# A minibinder against Magnetospirillum regulator of nucleoside diphosphate kinase

Target sequence, possibly a single domain of the protein: MRSDASLPPIIVSREDAERLWALCGLLWETVPKIAAFLEEELDRADTVACADLAADIVRMGSSVRFRDEATGIPAQATLVYPGQEDADRHLVSVLSPVGAALLGLRPGQSINFKLANGRMRRLTVLAVKNPPENGRVFRAA

Starting binder, 78 residues: DNKKKISKEKIIKKVKQLIEFIRSLKKRGYSEAEIEETAEIFRPALEWLLKKYFNEEDTKEILELYKRMFEELLRRNN

Here is the predicted structure of the unmutated complex.
Amino acid sequence: MRSDASLPPIIVSREDAERLWALCGLLWETVPKIAAFLEEELDRADTVACADLAADIVRMGSSVRFRDEATGIPAQATLVYPGQEDADRHLVSVLSPVGAALLGLRPGQSINFKLANGRMRRLTVLAVKNPPENGRVFRAA
Amino acid sequence: DNKKKISKEKIIKKVKQLIEFIRSLKKRGYSEAEIEETAEIFRPALEWLLKKYFNEEDTKEILELYKRMFEELLRRNN
Repeated sequence: MRSDASLPPIIVSREDAERLWALCGLLWETVPKIAAFLEEELDRADTVACADLAADIVRMGSSVRFRDEATGIPAQATLVYPGQEDADRHLVSVLSPVGAALLGLRPGQSINFKLANGRMRRLTVLAVKNPPENGRVFRAA
Repeated sequence: DNKKKISKEKIIKKVKQLIEFIRSLKKRGYSEAEIEETAEIFRPALEWLLKKYFNEEDTKEILELYKRMFEELLRRNN
């Protein structure tokens, strides 16, 4: 979990911030530690219009290539909202240790984070691919 | 001990609050596509949470309530 105050504020689109804030209201009564962490990150975040968000910053929906420093092996994750996880498709929740660590990073940045079992890990971001604009969904005919 | 358990009543109140947030997006001029996308984001998050704290029957009941309230929200503003 990344809660070190020495880390810079994350940068979040207005749309993502509003959705995440609303989810904190749902999460607060059932998983208060996760909700508090997310609220703290959102409270210290720089919120910008989606069009102003730099292309290389990990955001909700980003596909991220990163290196796990323990293995040296590149991995991929797409950062998703809670409940959308799919290990086979590399969809990683923002509430997971890896997902929380990735949010707001840029290529070349590294971060230490703690797994659920307490073990410390380190990852380095290699590349970021932005999601489609506004996450538009094609309708099935 | 009411501090460590979440009641079905409290969760239903939170579901209603999510629906009201979605309704507020409509009032603020968000597109129907953005409103639907937000509802699709909230539904799996709600299901993930419910499966952790409720049995399958209650989970289905609460998800059905969410679905009906969202459908009513869309219908009322036609």

The site lay along a helical stretch of the target, running from charged E15, E18 and R19 through hydrophobic A22, L23 and L26 to E29 and T30. Target loops around P82 and R136 flanked it, and the binder faced it with two helices. All structures and binding effects here were computed, and none was measured.

Each mutant was built on the current lead, the best design up to that point, and compared with it.

## The L26–T30 end and the P82 loop

The first mutant combined K10->L, E40->V, L46->M and W48->F. Binder K10 and E40 had only grazed the target, L46 had rested on target L26, and W48 on target G83 and L95. Carrying these substitutions, the binder formed a weaker predicted interaction than the starting design, which remained the lead. L10 met target E29, V40 reached R139 and M46 kept L26, but F48 lost L95. The smaller ring may have covered the site less well, though it was not tested alone.

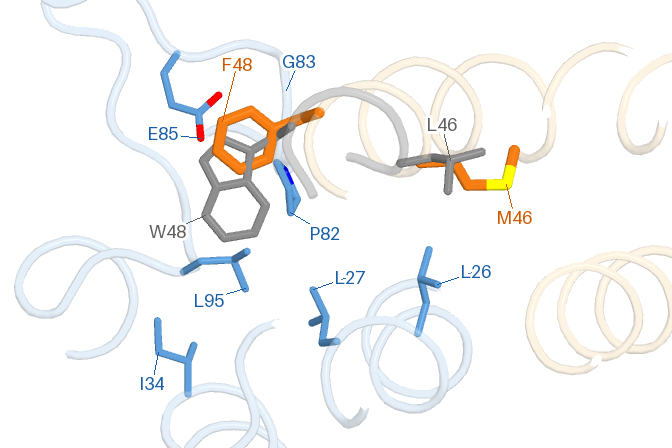
W48->F and L46->M near target L26, G83 and L95, with old side chains gray, new ones orange and target residues blue. Each close-up shows one of several predicted models, with close polar atoms joined by dashes; only those that persist from model to model count as bonds in the text.

K14->T and F21->L changed the first helix, where K14 had lain against target E29 and F21 against target E18 and A22. Judged against the current lead, this mutant's modelled hold was far looser. T14 touched target L26 instead of E29, and L21 kept only A22. Removing a long, positive side chain from beside a glutamate was a plausible cause.

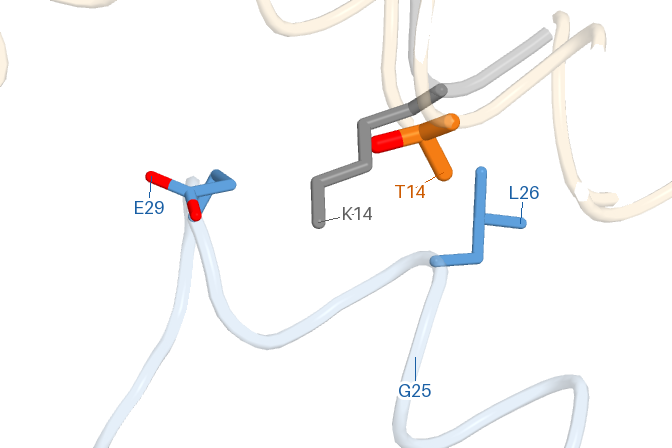
K14->T beside target G25, L26 and E29.

Next came K5->T and K10->E. K5 had made no lasting contact, and K10 had only brushed target E29. Predicted affinity rose, and this mutant became the lead. Neither new residue engaged the target steadily, so any benefit was probably indirect. Binder K14 now hydrogen-bonded to the target's L26 backbone, E37 paired with target R136 and W48 reached target T30, while I6 and K14 lost their packing against E29.

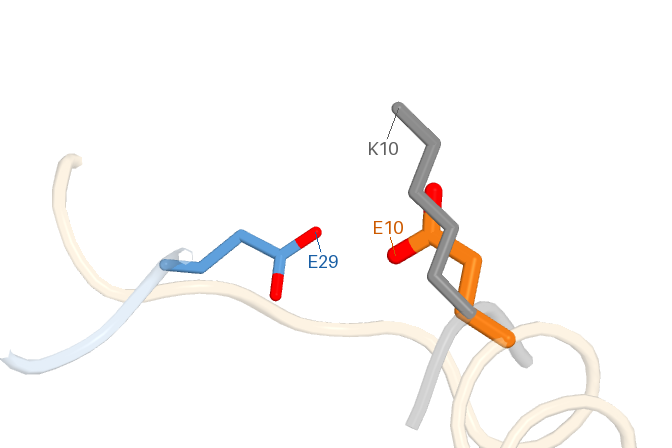
K10->E and target E29.

L49->R and Y53->E altered the second helix, where L49 had leaned on target L26 and L27 and Y53 had hydrogen-bonded to target T30. Computed binding strength seemed higher than for the current lead, and both substitutions were carried forward. R49 kept the L27 contact, formed a salt bridge with E29, and hydrogen-bonded to T30 and the L26 backbone. E53 preserved the bond to T30. Arginine plausibly suited this spot because its hydrocarbon stem could cover a leucine while its charged tip reached polar groups.

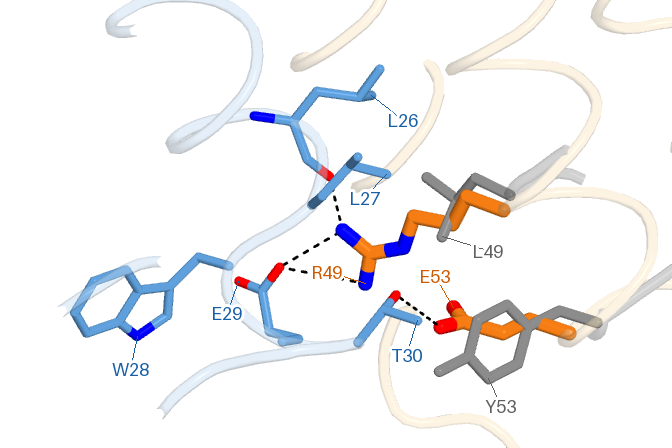
L49->R and Y53->E along target residues L26 to T30.

The following mutant carried K4->P, Y30->K, P44->G and R76->E. Binder P44 had sat against target G83, Y30 by then only skimmed target E15 and E18, and the other two made no stable contact. The result was a predicted improvement in binding, and all four entered the lead. The contacts did not explain it: G44 hardly reached the loop, the other new residues stayed clear of the target, and binder A45 lost its backbone hydrogen bond to target P82.

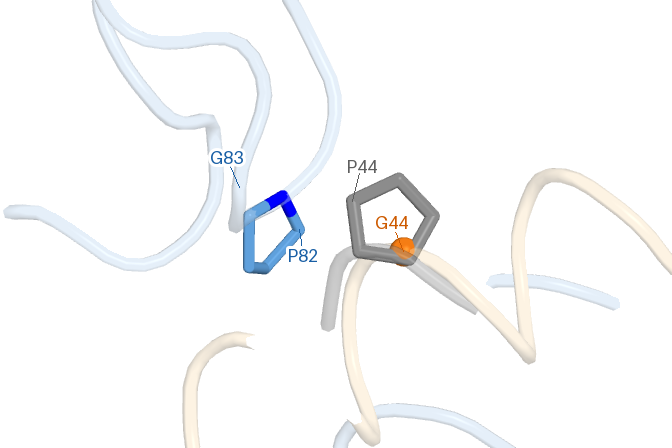
P44->G opposite target P82 and G83.

## The charged patch at E15, E18 and R19

F21->R and E34->Y replaced a ring touching target E18 and a carboxylate lying near the like charge of target E15. The predicted verdict was neutral, so the lead stood. R21 settled against target A22, while Y34 lay along E15 and R19 and hydrogen-bonded to E18. Removing an apparent repulsion brought no net gain, perhaps because water already screened it.

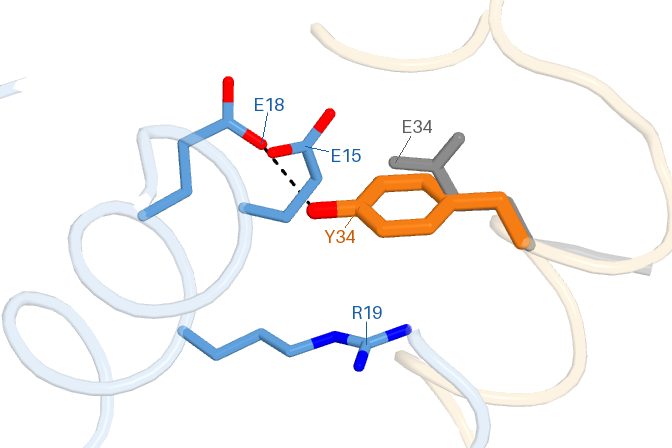
E34->Y beside target E15, E18 and R19.

F21->V came with R49->K, changing the E18 contact and the arginine that engaged target L26, L27, E29 and T30. The modelled interaction roughly matched that of the current lead. V21 only grazed target A22, but K49 retained the salt bridge and hydrogen bonds. Apparently either long, positive side chain could serve at 49, and the ring at 21 was dispensable.

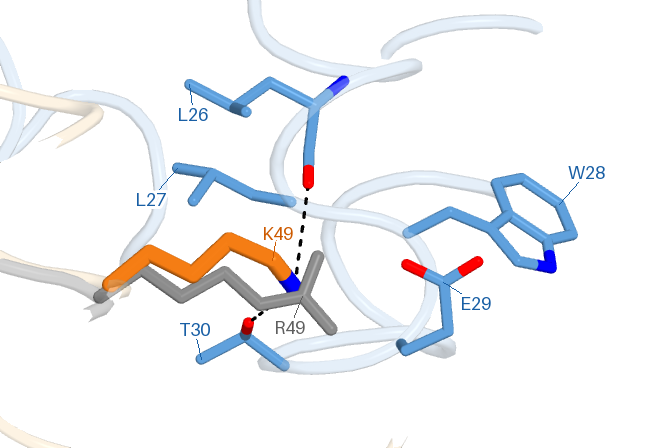
R49->K along target residues L26 to T30.

R28->D and E37->N changed residues that had formed salt bridges, R28 with target E18 and E37 with target R19 and R136. The mutant's predicted hold was neither firmer nor looser. D28 left the interface, and N37 only skimmed target R19 and F138. These bridges may have been worth little, particularly as E37 had also sat close to negative target E15.

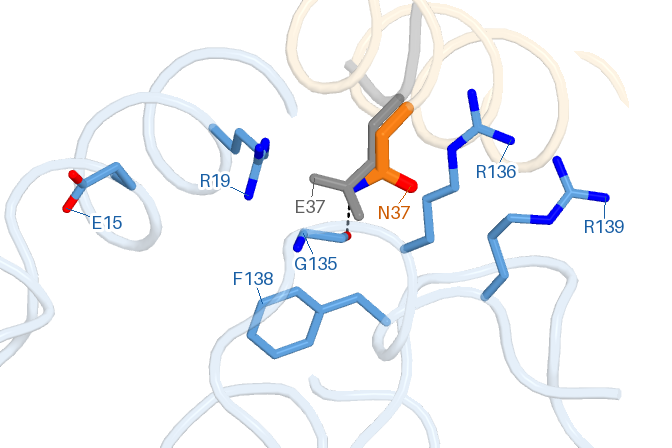
E37->N among target E15, R19, R136 and F138.

T38->D and F42->M followed. T38 had hydrogen-bonded to target R19, and F42 had covered target A22 and L23. Expected affinity stayed about level. D38 formed a salt bridge with R19, and M42 kept both hydrophobic contacts while also touching R19. Flexible methionine could apparently fill the same space as the ring.

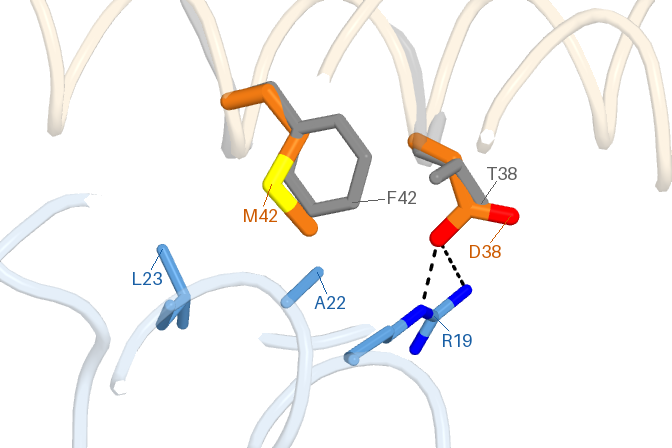
F42->M and T38->D against target R19, A22 and L23.

T5->R and E37->Q changed a loop residue that had brushed target E29 and the glutamate paired with target R19 and R136. Computed binding strength seemed level with that of the current lead. R5 hydrogen-bonded to the target backbone at E29 and T30, and Q37 to R19. A neutral amide again appeared adequate at 37, and the new bonds from a probably mobile loop gave no net advantage.

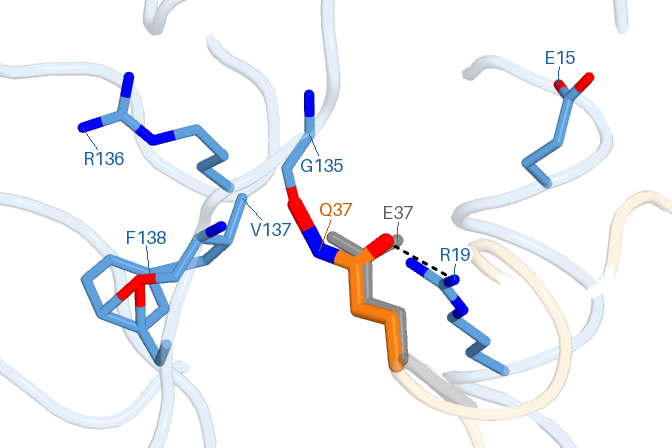
E37->Q near target E15, R19 and R136.

## The second helix, from R19 to T30

E37->D, F42->L, R43->P and E53->H were made together. E37 had bridged target R19 and R136, F42 had covered A22 and L23, R43 had no regular partner, and E53 had bonded to T30. A large decline in binding was predicted. D37 paired with target R136 and R139 instead of R19, L42 lost L23, and H53 kept its bond. P43 made no contact, but proline lacks the backbone NH that a helix needs. Helix distortion and poorer hydrophobic packing were both plausible causes.

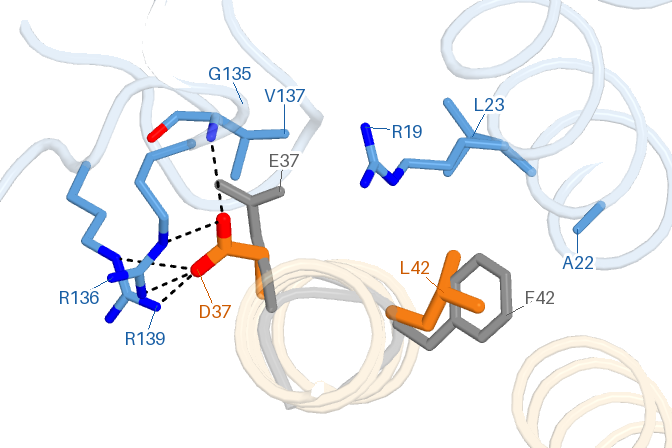
E37->D and F42->L near target R19, A22, L23, R136 and R139.

I11->V and E37->Y replaced an isoleucine at the edge of target L26 and the glutamate between the target arginines. The modelled verdict was strongly unfavorable. V11 lost contact, Y37 lay against R19 and R136 without salt bridges, and binder E53 lost its bond to target T30. Since amides had been tolerated at 37, lost charge seemed a less likely cause than the ring's bulk or altered packing within the binder around V11.

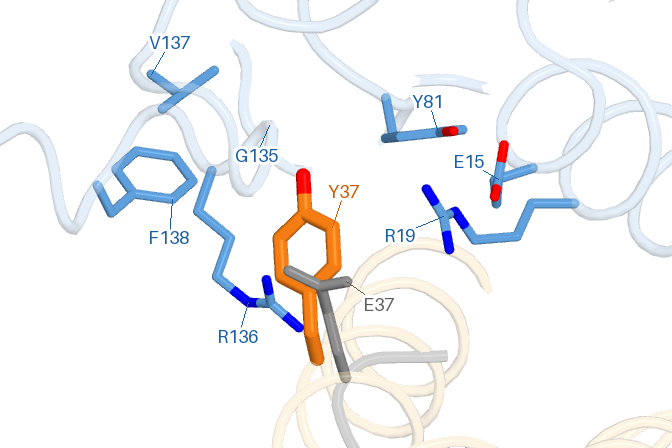
E37->Y among target E15, R19, Y81 and R136.

A45->F, W48->L, R49->N and E53->Y rebuilt the other end of this helix's binding face. A45 had only fringed the hydrophobic patch, W48 had touched target L27, T30 and G83, and R49 and E53 had both bonded to T30. This binder's predicted interaction was much weaker than the current lead's. F45 reached target L23, L27, P82 and L95, but L48 made only glancing contact. N49 and Y53 met target W28, and binder K14 lost its salt bridge to E29. The new ring may have displaced this end just as its polar anchors were removed.

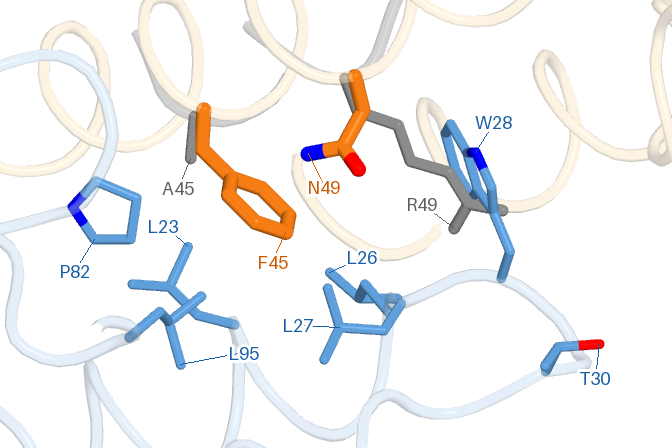
R49->N and A45->F near target L23, L27, W28 and P82.

A45->G and R49->Q changed the lightly touching alanine and the arginine bridged to target E29. The modelled hold was looser. G45 made the same faint contacts, while Q49 kept the hydrogen bonds but lost the salt bridge. Set beside the lysine result, this suggested that charge mattered at 49, although glycine could also have destabilized the helix.

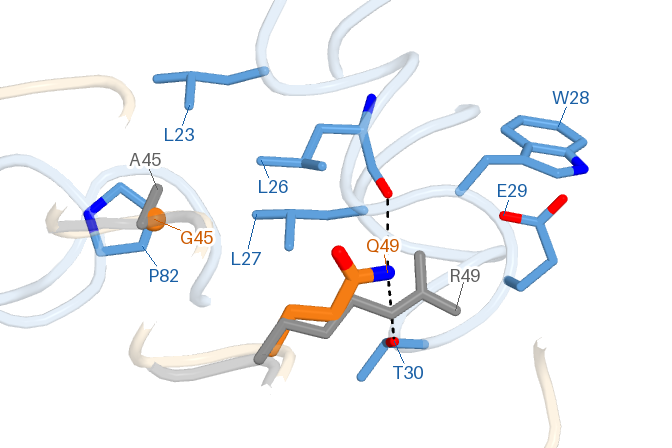
R49->Q and A45->G near target L26, E29, T30 and P82.

Another mutant joined I6->V, F21->Y, E37->N and R49->Q, whose original residues had contacted target E29, E18, the R19–R136 pair and the L26–T30 stretch, respectively. Predicted affinity fell sharply. V6 still touched E29, Y21 hydrogen-bonded to E18, N37 rested against R136, and Q49 again lacked the E29 bridge. E37->N had been tolerated in an earlier mutant, so losing salt bridges at both ends of the site may have compounded the cost.

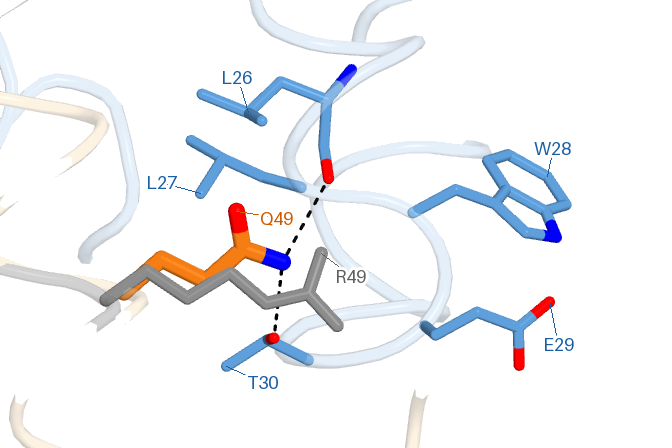
R49->Q along target residues L26 to T30.

## Around R19, A22 and Y81

E34->F and I41->Y replaced the glutamate near target E15 and an isoleucine nestled against target R19, Y81 and F138. Computed binding strength seemed little changed. F34 lay on E15 and R19. Y41 kept R19 and Y81, exchanged F138 for Q84, and hydrogen-bonded to the target's V137 backbone. There was apparently room for larger rings, but no net reward.

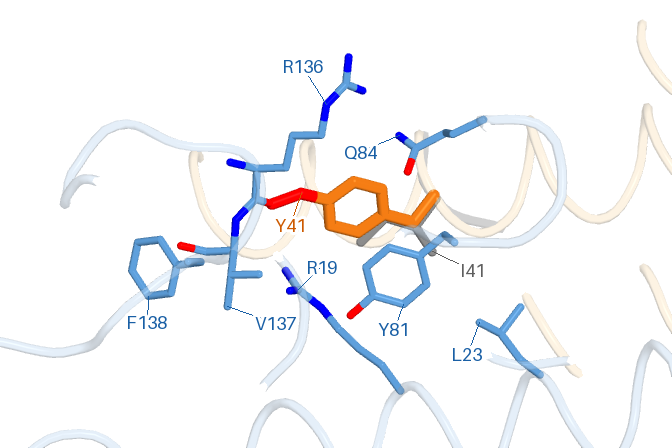
I41->Y among target R19, Y81, Q84, V137 and F138.

I41->V and F42->R changed that same isoleucine and the neighboring ring over target A22 and L23. A steep drop in binding was predicted. No reliable bound arrangement emerged, so new contacts could not be read. Arginine would have put a charge on a hydrophobic surface beside positive R19, and valine would have covered less of the adjoining patch.

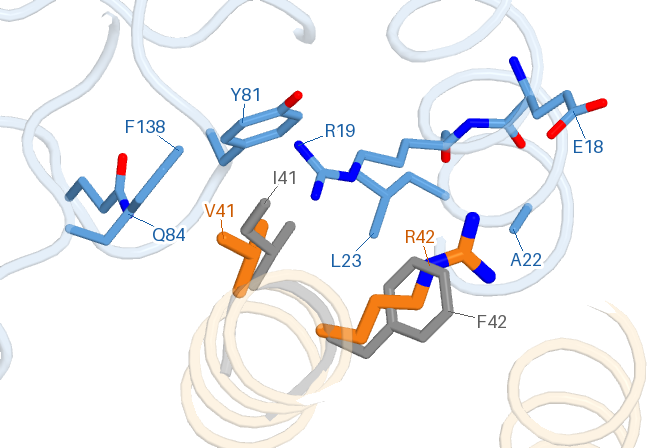
F42->R and I41->V, laid onto the earlier design's pose, near target R19, A22, L23 and Y81.

F21->L returned alongside E40->A, where F21 had touched target E18 and E40 had skimmed target A140. The predicted verdict was neutral. Both new side chains made only marginal contact. This tolerance of L21 pointed to K14->T as the likelier cause of the second mutant's loss, though the lead had changed in between.

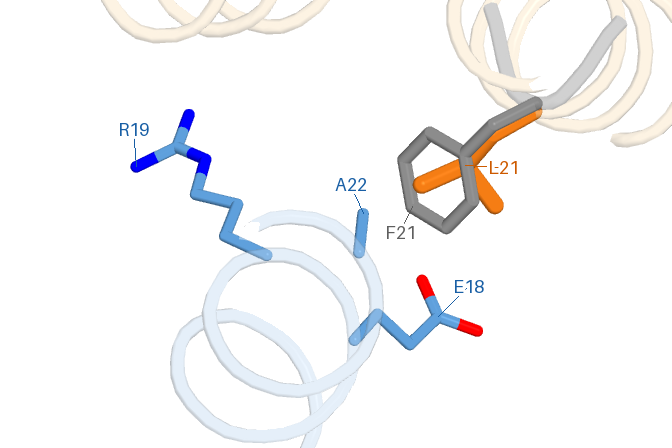
F21->L beside target E18, R19 and A22.

E34->D and F42->W altered the carboxylate near target E15 and the ring covering target A22 and L23. The modelled interaction was weaker than the current lead's. D34 only brushed target R19, while W42 kept both hydrophobic contacts and hydrogen-bonded to the R19 backbone. The contacts showed no obvious defect. Tryptophan may have been too bulky, or aspartate less suited to the helix.

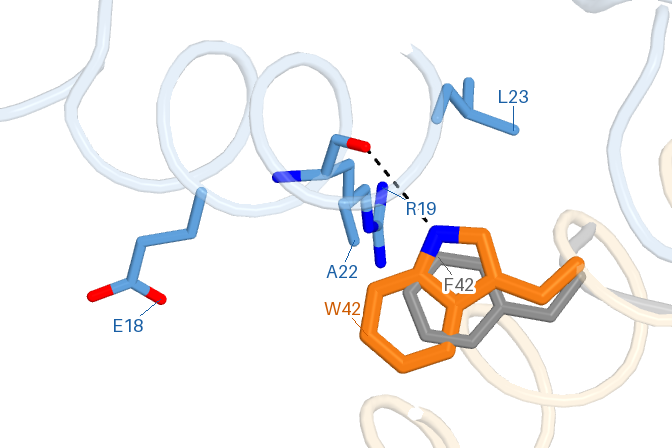
F42->W against target R19, A22 and L23.

## The resulting design and its site

The best design overall was the fifth mutant, carrying K4->P, K5->T, K10->E, Y30->K, P44->G, L49->R, Y53->E and R76->E. It was predicted to bind far better than the starting design, with a confidently modelled interface.

Final sequence: DNKPTISKEEIIKKVKQLIEFIRSLKKRGKSEAEIEETAEIFRGALEWRLKKEFNEEDTKEILELYKRMFEELLRENN

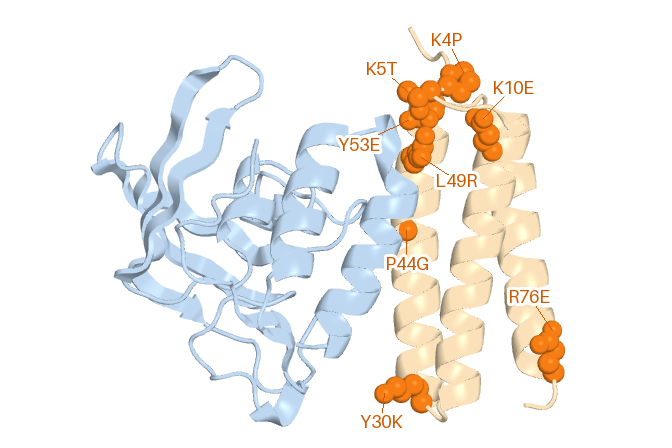
The final complex, with the target pale blue, the binder pale orange and side chains that differ from the start as orange spheres.

Because substitutions always came in groups, preferences at single positions remained inferences. The predictions favored a hydrophobic center: phenylalanine or methionine at binder position 42 over target A22 and L23, and isoleucine or tyrosine at 41 against target R19 and Y81. Binder L18 and L46, on target L26, and W48, beside target L27 and G83, completed that surface.

At the target's L26–T30 end, the predictions favored long, positive side chains, with arginine or lysine at binder 49 and lysine at 14 reaching E29 and the nearby backbone. A hydrogen-bonding residue at 53 supported them at T30. The charged patch around target E18 and R19 was more permissive, accepting varied residues at binder 21, 28, 34 and 38, and glutamate or an amide at 37.

The changes to avoid, on these predictions, were removing the positive charge at binder 14 or 49 and placing arginine, leucine or tryptophan at 42. Proline at 43, bulky rings at 37 or 45, and smaller side chains at 48 also appeared only in mutants predicted to bind less well.